Scientist: The target is the sulfur carrier protein ThiS: MESQPEHTVWVNGTATSSGPGMSVAELVREMSDRQTGIAVAVNQSVLTRDEWAATILTAGDRVEIVGAVQGG

The starting antibody Fv, numbered sequentially along its heavy (H:) and light (L:) chains, is: VH: QVQLVQSGAEVKKPGSSVKVSCKSSGGTLAKKVVSWVRQAPGQGLDWMGGILDLFEIEAYAQKFQGRVTISADIFSNTAYMELNSLTSEDTAVYFCARRSPLPGLQENIVWGQGTTVTVSS VL: QSALTQPPAVSGTPGQRVTISCSGSDSKFEKLYVNWYQQFPGTAPKLLIYSNDKRPSVVPDRFSGSKSGTSASLAISGLQSEDEAEYYCAAWDYNIFTDVFGGGTQLTVL

Here is the predicted structure of the unmutated complex.
Amino acid sequence: MESQPEHTVWVNGTATSSGPGMSVAELVREMSDRQTGIAVAVNQSVLTRDEWAATILTAGDRVEIVGAVQGG
Amino acid sequence: QVQLVQSGAEVKKPGSSVKVSCKSSGGTLAKKVVSWVRQAPGQGLDWMGGILDLFEIEAYAQKFQGRVTISADIFSNTAYMELNSLTSEDTAVYFCARRSPLPGLQENIVWGQGTTVTVSS
Amino acid sequence: QSALTQPPAVSGTPGQRVTISCSGSDSKFEKLYVNWYQQFPGTAPKLLIYSNDKRPSVVPDRFSGSKSGTSASLAISGLQSEDEAEYYCAAWDYNIFTDVFGGGTQLTVL
Repeated sequence: MESQPEHTVWVNGTATSSGPGMSVAELVREMSDRQTGIAVAVNQSVLTRDEWAATILTAGDRVEIVGAVQGG
Repeated sequence: QVQLVQSGAEVKKPGSSVKVSCKSSGGTLAKKVVSWVRQAPGQGLDWMGGILDLFEIEAYAQKFQGRVTISADIFSNTAYMELNSLTSEDTAVYFCARRSPLPGLQENIVWGQGTTVTVSS
Repeated sequence: QSALTQPPAVSGTPGQRVTISCSGSDSKFEKLYVNWYQQFPGTAPKLLIYSNDKRPSVVPDRFSGSKSGTSASLAISGLQSEDEAEYYCAAWDYNIFTDVFGGGTQLTVL
């Protein structure tokens, strides 16, 4: 049976390596020290915070993190 | 069909405040950005700030920072913009707009009709 | 000053093709989507082009958009007197939750 290698996902248009079974919650933790003041969408569907831990990334997923960079 | 209806025109004295409302019908403000943009007579469009209330995101243009407060009430499906310490330079038409928070998905942007605020003594 | 630069005015005659430029001063503009708005006096802006080159179904196909690097362009072919309006380019920077507008271009149809 095939084993899944690390996935390539797109975060704000940038190719990013993710491990097998990585959740959106884990991705946010790696990409930001902040858990508030941001919104996350996967494949153009905006997730509520309750959905982050339950949403598992798969190869080719497009993740958009709104408000990821603080101005100034 | 989504519509944004703004509160009526206001005449204000310098030093006072104005609060403009923007009520959405035919579509929810949940998961949508509400932007506030003003236009002084003969001038261009001037972004003031925006809110994505469900996710606790708000941002303000630097020139308005400290004078403007943008808020939303998801239950009444209404957004608000309050501008304090008014001067005659704040005389403008104030627009709200409802849009996607995501890049490239702006086809369904909706604008309010505009609210004229006149600041004179 | 605006991070997006537009000429303050352009003009043309009926039937001509005119273009309106929009130049970003920051290299981040290369990765942002450009929208174009048409505005008649006394009215709210109307979306004309989104995502650099896409047109809402209600907008006539003589309006088109393009973008290369940090420069975007709106083209109007078959110019008509009803096209006389102010035109704005804009970019939504979702990373910093900020909307940027160009200074606007007044189109006059002679």

Colleague: Every structure and binding effect here comes from computation rather than measurement.

Scientist: Good or bad for predicted binding: H:p.Leu102Ile with L:p.Ile96Val?

Colleague: Bad, so the starting design remains the incumbent, our best so far. In CDR-H3, H:Leu102 rests against the target's Ala41, Gln44, Val46 and Glu64, while L:Ile96 in CDR-L3 meets its Val69. Isoleucine branches closer to the backbone than leucine, and valine shortens the reach of isoleucine. Either could spoil the fit, but the variant has no reliable pose to inspect.

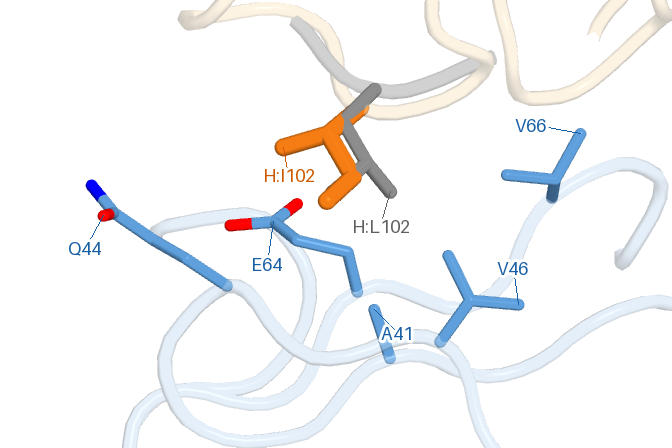
H:p.Leu102Ile beside target Ala41, Gln44, Val46, Glu64 and Val66, with the old side chain gray, the new one orange and target residues blue. Dashes in these pictures mark polar contacts in a single prediction; only those that persist from model to model count as bonds in the text.

Scientist: Going by the predictions, would I regret ordering H:p.Ile57Arg with L:p.Tyr94Lys?

Colleague: Probably; binding gets far worse. H:Ile57 in CDR-H2 covers the target's Gly37, Ile38 and Ala39. L:Tyr94 in CDR-L3 lies against target Asn12, Glu64, Ile65 and Val66, hydrogen-bonding to Glu64 and, through its backbone, to Gly67. Flexible, charged side chains may replace that packing poorly, though the variant's placement is too uncertain to tell.

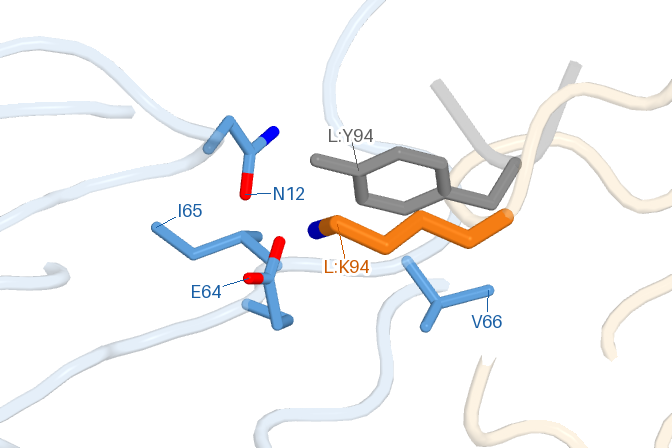
L:p.Tyr94Lys, overlaid on the earlier pose, beside target Asn12, Glu64, Ile65 and Val66.

Scientist: Would H:p.Phe55Met with H:p.Glu56Asn be a predicted gain or loss?

Colleague: A large loss. Both sit in CDR-H2, where H:Phe55 presses on the target's Ala39, Val46 and Leu47, and H:Glu56 only grazes Thr36 and Gly37. Losing the broad ring is a plausible cause, but the swaps come together and yield no trustworthy pose.

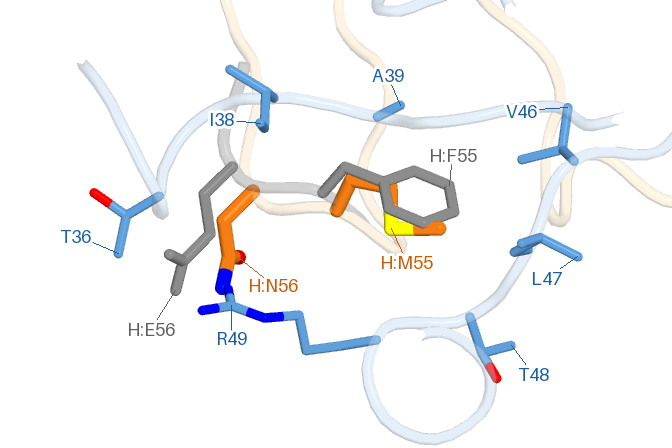
H:p.Phe55Met and H:p.Glu56Asn near target Thr36, Ala39, Val46 and Leu47.

Scientist: Is H:p.Arg99Gly good or bad for binding?

Colleague: Neither, in the prediction, so the incumbent stays. This CDR-H3 position makes no lasting contact with the target as arginine or glycine, which may be why the side chain seems dispensable.

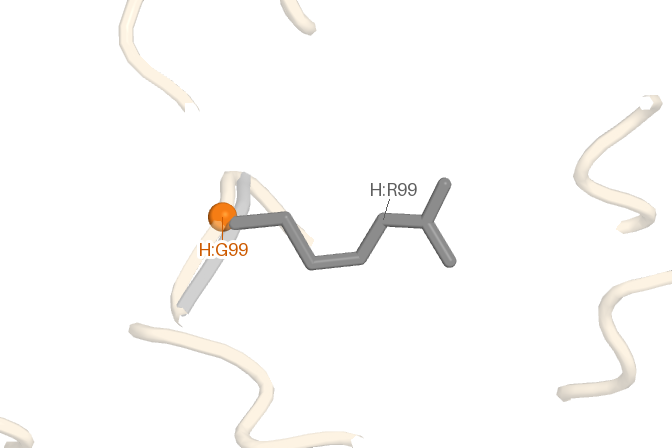
H:p.Arg99Gly, with no target residue close enough to draw.

Scientist: Would I regret ordering H:p.Leu52Ile with L:p.Tyr94Asn?

Colleague: Probably; predicted binding is far worse. H:Leu52 in CDR-H2 only brushes the target's Ala39, whereas L:Tyr94 is closely engaged from Glu64 to Gly67. Asparagine can hydrogen-bond but lacks tyrosine's reach and flat face. That makes it my main suspect, although there is no dependable pose and the heavy-chain swap could contribute.

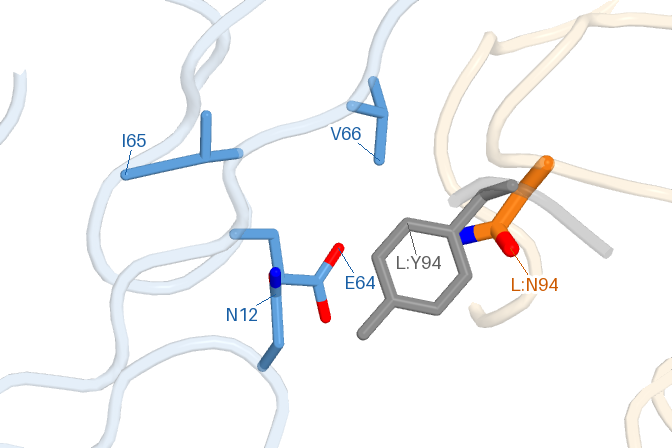
L:p.Tyr94Asn beside target Asn12, Glu64, Ile65 and Val66.

Scientist: Is H:p.Gly104Leu with H:p.Leu105Gln a gain or a loss?

Colleague: A predicted gain, and this becomes the incumbent. In CDR-H3, H:Leu105 simply leans on the target's Gln44, whereas the new glutamine hydrogen-bonds to that residue's backbone. H:Leu104 skims Gln44 too, where glycine has no steady contact, and H:Pro103 lets go of target Glu64. An amide may suit this polar spot, and replacing glycine may steady the loop; this trial cannot separate the two.

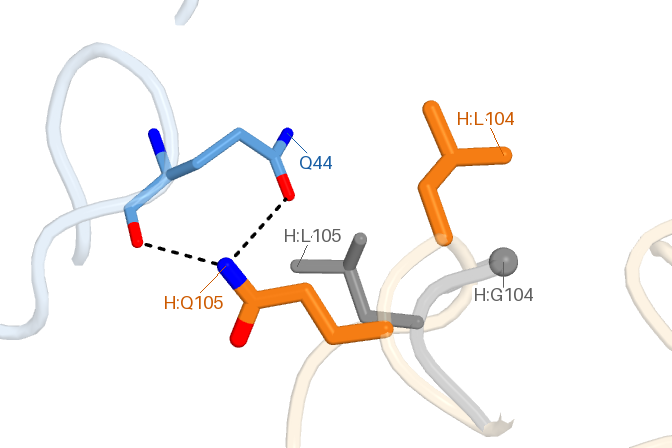
H:p.Gly104Leu and H:p.Leu105Gln beside target Gln44.

Scientist: Good or bad: L:p.Tyr94His with L:p.Asn95Met?

Colleague: Good for predicted binding, so both join the incumbent. L:His94 gives up tyrosine's packing on target Asn12, Glu64 and Ile65, but keeps the Val66 contact and hydrogen-bonds to Asn12 as well as Glu64. L:Met95 trades asparagine's hydrogen bond to Asn12 for packing against it, and still touches Val69. Backbone bonds to target Gly67, Ala68 and Val69 survive. The swaps look complementary: histidine takes over the polar link while methionine supplies nonpolar surface.

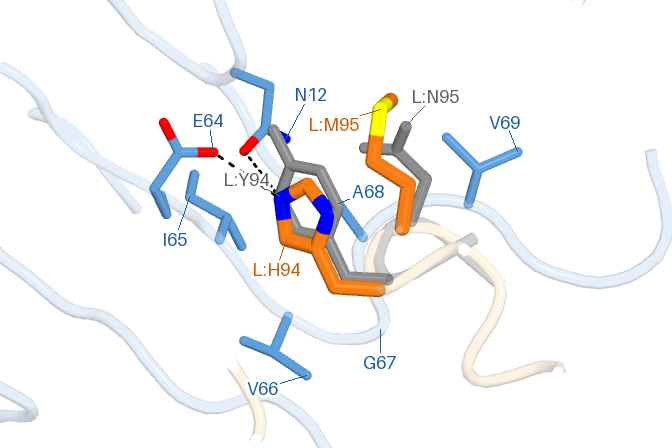
L:p.Tyr94His and L:p.Asn95Met beside target Asn12 and the stretch from Glu64 to Val69.

Scientist: Is H:p.Ile57Ser with H:p.Leu104Phe an order I'd regret?

Colleague: Probably; modelled binding falls sharply. In the incumbent, H:Ile57 spans the target's Gly37, Ile38, Ala39 and Val66, but serine offers just a hydrogen bond to the Gly37 backbone. H:Phe104 gains packing on target Gln44 and Glu64, while H:Pro101 loses Val66. I infer that the new contacts cannot repay uncovering this hydrophobic patch, though the phenylalanine may itself disturb the loop.

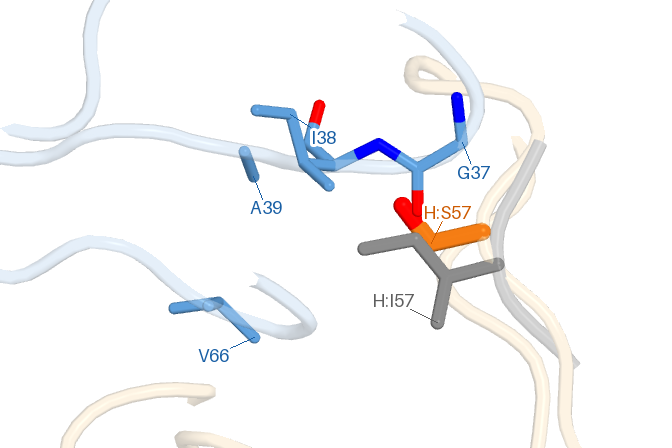
H:p.Ile57Ser beside target Gly37, Ile38, Ala39 and Val66.

Scientist: Gain or loss for H:p.Glu56Met with L:p.His94Arg?

Colleague: A predicted loss. H:Met56 settles on the target's Thr36, which glutamate hardly reaches. L:Arg94 forms a salt bridge with target Glu64 and keeps the links to Asn12, Val66 and Gly67. H:Gln105 engages Gln44 more fully, although L:Met95 loses its packing on Asn12. These mostly attractive contacts don't explain the decline, and a salt bridge is no guarantee of improvement.

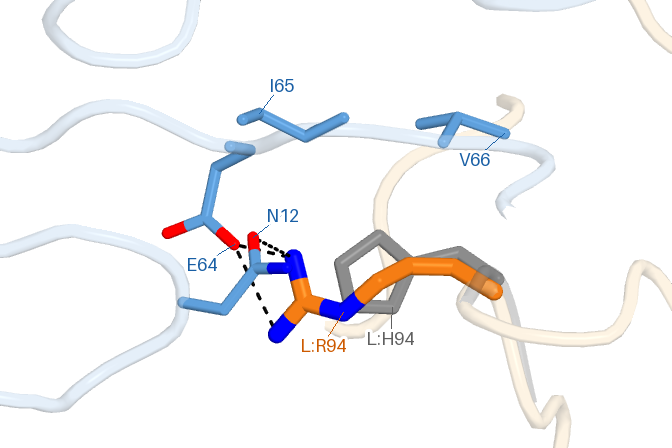
L:p.His94Arg beside target Asn12, Glu64, Ile65 and Val66.

Scientist: Is H:p.Leu102Ser good or bad?

Colleague: Very bad for predicted binding, and here a single swap is responsible. Serine hydrogen-bonds to the target's Glu64 but abandons leucine's packing on Ala41, Gln44, Val46 and Glu64. H:Pro101, H:Pro103 and H:Gln105 pick up some packing, yet the hydrogen bonds from H:Gln105 to target Gln44 and from L:His94 to Glu64 disappear. Leucine seems to fill this site while keeping the surrounding polar contacts aligned.

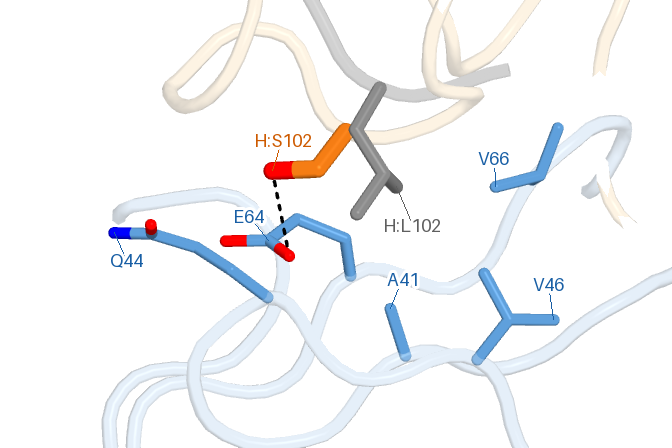
H:p.Leu102Ser beside target Ala41, Gln44, Val46, Glu64 and Val66.

Scientist: Would I be sorry to order H:p.Pro101Ala with H:p.Leu104Met?

Colleague: Probably; binding is predicted to weaken. H:Ala101 still meets the target's Val66, and H:Met104 touches Gln44 as lightly as leucine does. The visible loss lies in CDR-H1, where H:Lys31 stops packing on target Val46. Proline's rigidity may help shape CDR-H3, but the contacts say little about the cause.

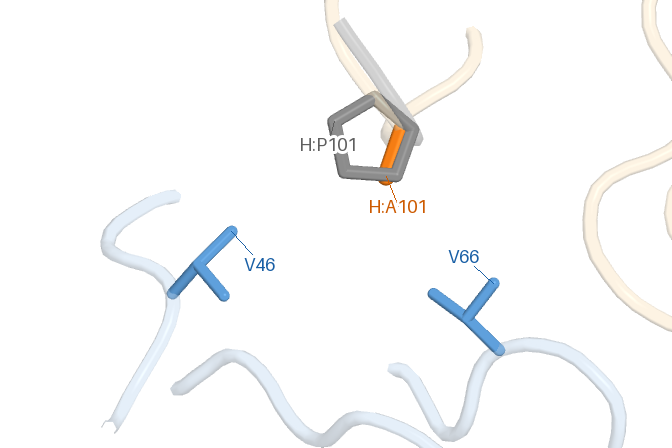
H:p.Pro101Ala beside target Val46 and Val66.

Scientist: Would H:p.Lys31Tyr with H:p.Phe55Trp be a gain or a loss?

Colleague: Neither one, as modelled, so the incumbent stays. H:Lys31 lies on the target's Val46 and hydrogen-bonds to its backbone; tyrosine does neither. H:Trp55 keeps phenylalanine's contacts with target Ala39, Val46, Leu47 and Thr48, adding Ile38 and a hydrogen bond to the Leu47 backbone. L:Met95 also gains a backbone bond to target Gly67. A benefit from the larger ring may cancel the loss of lysine, but neither swap is tried alone.

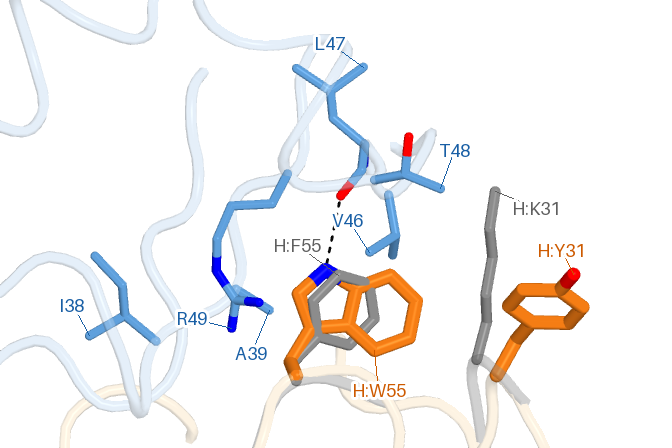
H:p.Lys31Tyr and H:p.Phe55Trp near target Ile38, Ala39, Val46, Leu47 and Thr48.

Scientist: Good or bad for binding: L:p.Asp99Leu?

Colleague: Good, according to the prediction, and it enters the incumbent. Neither residue at this CDR-L3 position holds a steady contact with the target, so the interface offers no direct explanation. Replacing a charge with a hydrophobic side chain might support the loop from within the antibody, but that is conjecture.

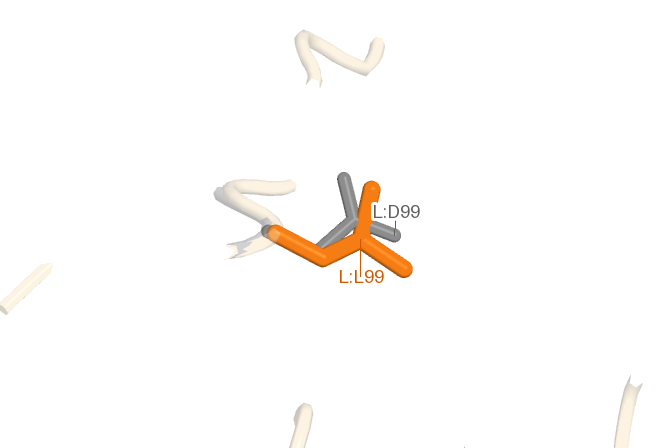
L:p.Asp99Leu, with no target residue close enough to draw.

Scientist: Would I regret an order for L:p.His94Val?

Colleague: Probably; predicted binding is much worse. Valine retains the packing on target Val66 and the backbone bond to Gly67, but cannot make histidine's hydrogen bonds to Asn12 and Glu64. H:Leu104 moves closer to target Gln44 without rescuing it. Since this swap comes alone, it suggests that the position needs polar reach as well as packing.

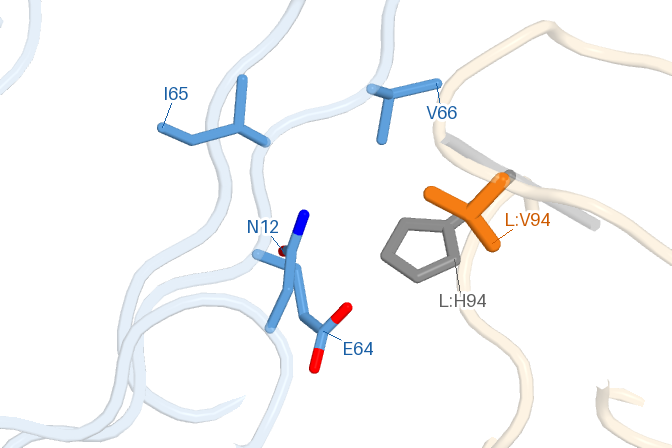
L:p.His94Val beside target Asn12, Glu64, Ile65 and Val66.

Scientist: Is H:p.Phe55Gly with H:p.Glu56Gln a gain or a loss?

Colleague: A loss in the prediction. Glycine forfeits the ring's hold on target Ala39, Val46, Leu47 and Thr48, while H:Ile57 slips off Ala39 and H:Leu102 off Val46. In return, H:Gln56 hydrogen-bonds to the target's Ile38 backbone, H:Pro101 reaches Val46 and H:Gln105 adds a bond to Gln44. These may soften the damage, but they apparently cannot replace the aromatic packing.

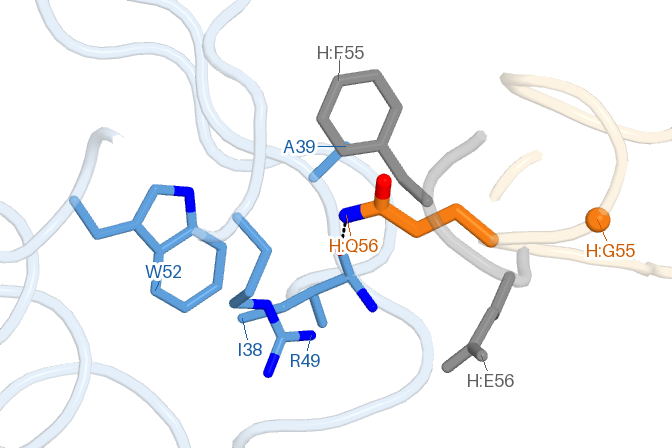
H:p.Phe55Gly and H:p.Glu56Gln, with the old binder overlaid on the new pose, near target Ile38, Ala39, Arg49 and Trp52.

Scientist: Good or bad: H:p.Leu102Tyr with L:p.Met95Val?

Colleague: Very bad, computationally, and the pose becomes too uncertain to read. Tyrosine may be too bulky for leucine's place between target Ala41, Gln44, Val46 and Glu64. Valine is short and branched, so it may fail to span target Asn12 and Val69 as methionine does. Either or both could be responsible.

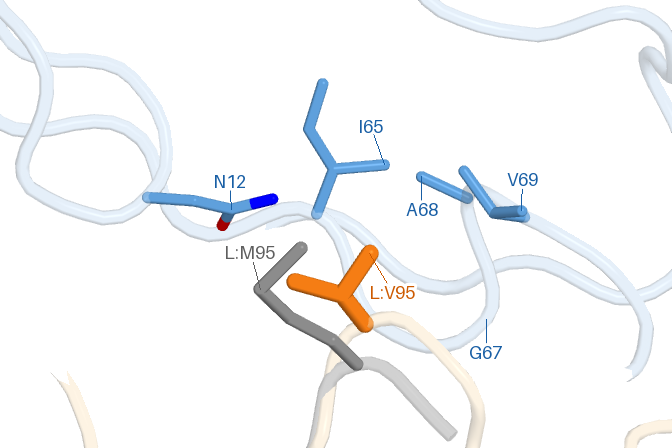
L:p.Met95Val beside target Asn12, Ile65, Gly67, Ala68 and Val69.

Scientist: Is H:p.Leu104Pro with L:p.Met95His something I'd regret ordering?

Colleague: Probably; expected binding drops a long way. H:Pro104 loses leucine's light touch on target Gln44, and H:Gln105 loses its bond to that backbone. L:His95 only skims target Asn12, Ile65, Gly67 and Ala68, without methionine's packing or backbone bonds to Ala68 and Val69. L:His94 also releases Asn12, and L:Ile96 releases Val69. Both loops loosen their hold, perhaps because proline constrains one and a rigid ring fits the other poorly.

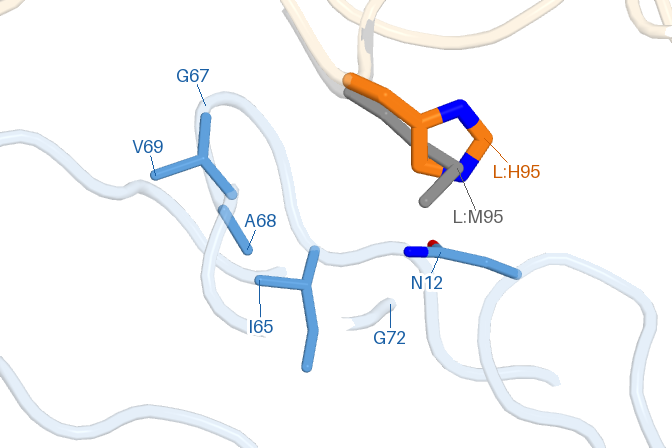
L:p.Met95His beside target Asn12, Ile65, Gly67, Ala68 and Val69.

Scientist: Which design comes out best overall?

Colleague: The incumbent carrying H:p.Gly104Leu, H:p.Leu105Gln, L:p.Tyr94His, L:p.Asn95Met and L:p.Asp99Leu. It is predicted to bind far better than the start, with moderate confidence in the modelled interface.

Its sequence is: VH: QVQLVQSGAEVKKPGSSVKVSCKSSGGTLAKKVVSWVRQAPGQGLDWMGGILDLFEIEAYAQKFQGRVTISADIFSNTAYMELNSLTSEDTAVYFCARRSPLPLQQENIVWGQGTTVTVSS VL: QSALTQPPAVSGTPGQRVTISCSGSDSKFEKLYVNWYQQFPGTAPKLLIYSNDKRPSVVPDRFSGSKSGTSASLAISGLQSEDEAEYYCAAWDHMIFTLVFGGGTQLTVL

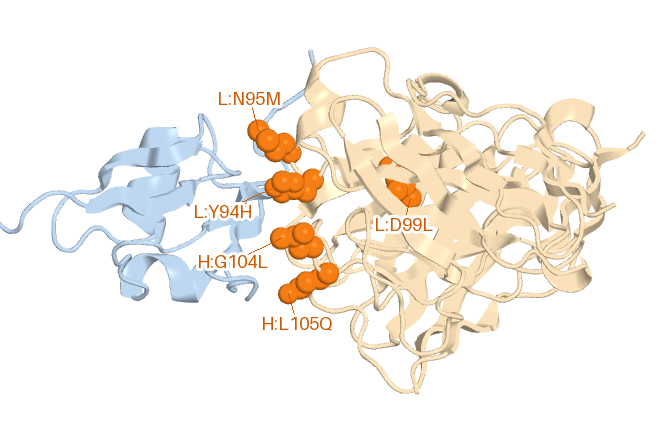
The whole final complex, with the target pale blue, the binder pale orange and side chains that differ from the start as orange spheres.

Scientist: So what does this target want from a binder?

Colleague: The predictions favor hydrophobic cover over its strand residues Ala39, Ala41 and Val66 and the loop at Val46. That means an aromatic ring at H:55, isoleucine at H:57 and leucine at H:102, supported by H:Pro101 and L:Phe97 on target Val66 and L:Ile96 on Val69.

Around that patch they favor well-placed hydrogen bonds: L:His94 to target Asn12 and Glu64, H:Gln105 to the Gln44 backbone, and H:Lys31 to the Val46 backbone. CDR-L3 also pairs its own backbone with target Gly67 to Val69, with flexible methionine at L:95. Leucine is preferred to aspartate at L:99, for reasons the contacts leave open.

The clearest things to avoid are serine at H:102 and valine at L:94, each predicted to be very costly alone. Paired trials also warn against removing the ring at H:55, putting polar residues at H:57, or placing proline at H:104. In these predictions, a new hydrogen bond does not make up for stripping away the central hydrophobic packing.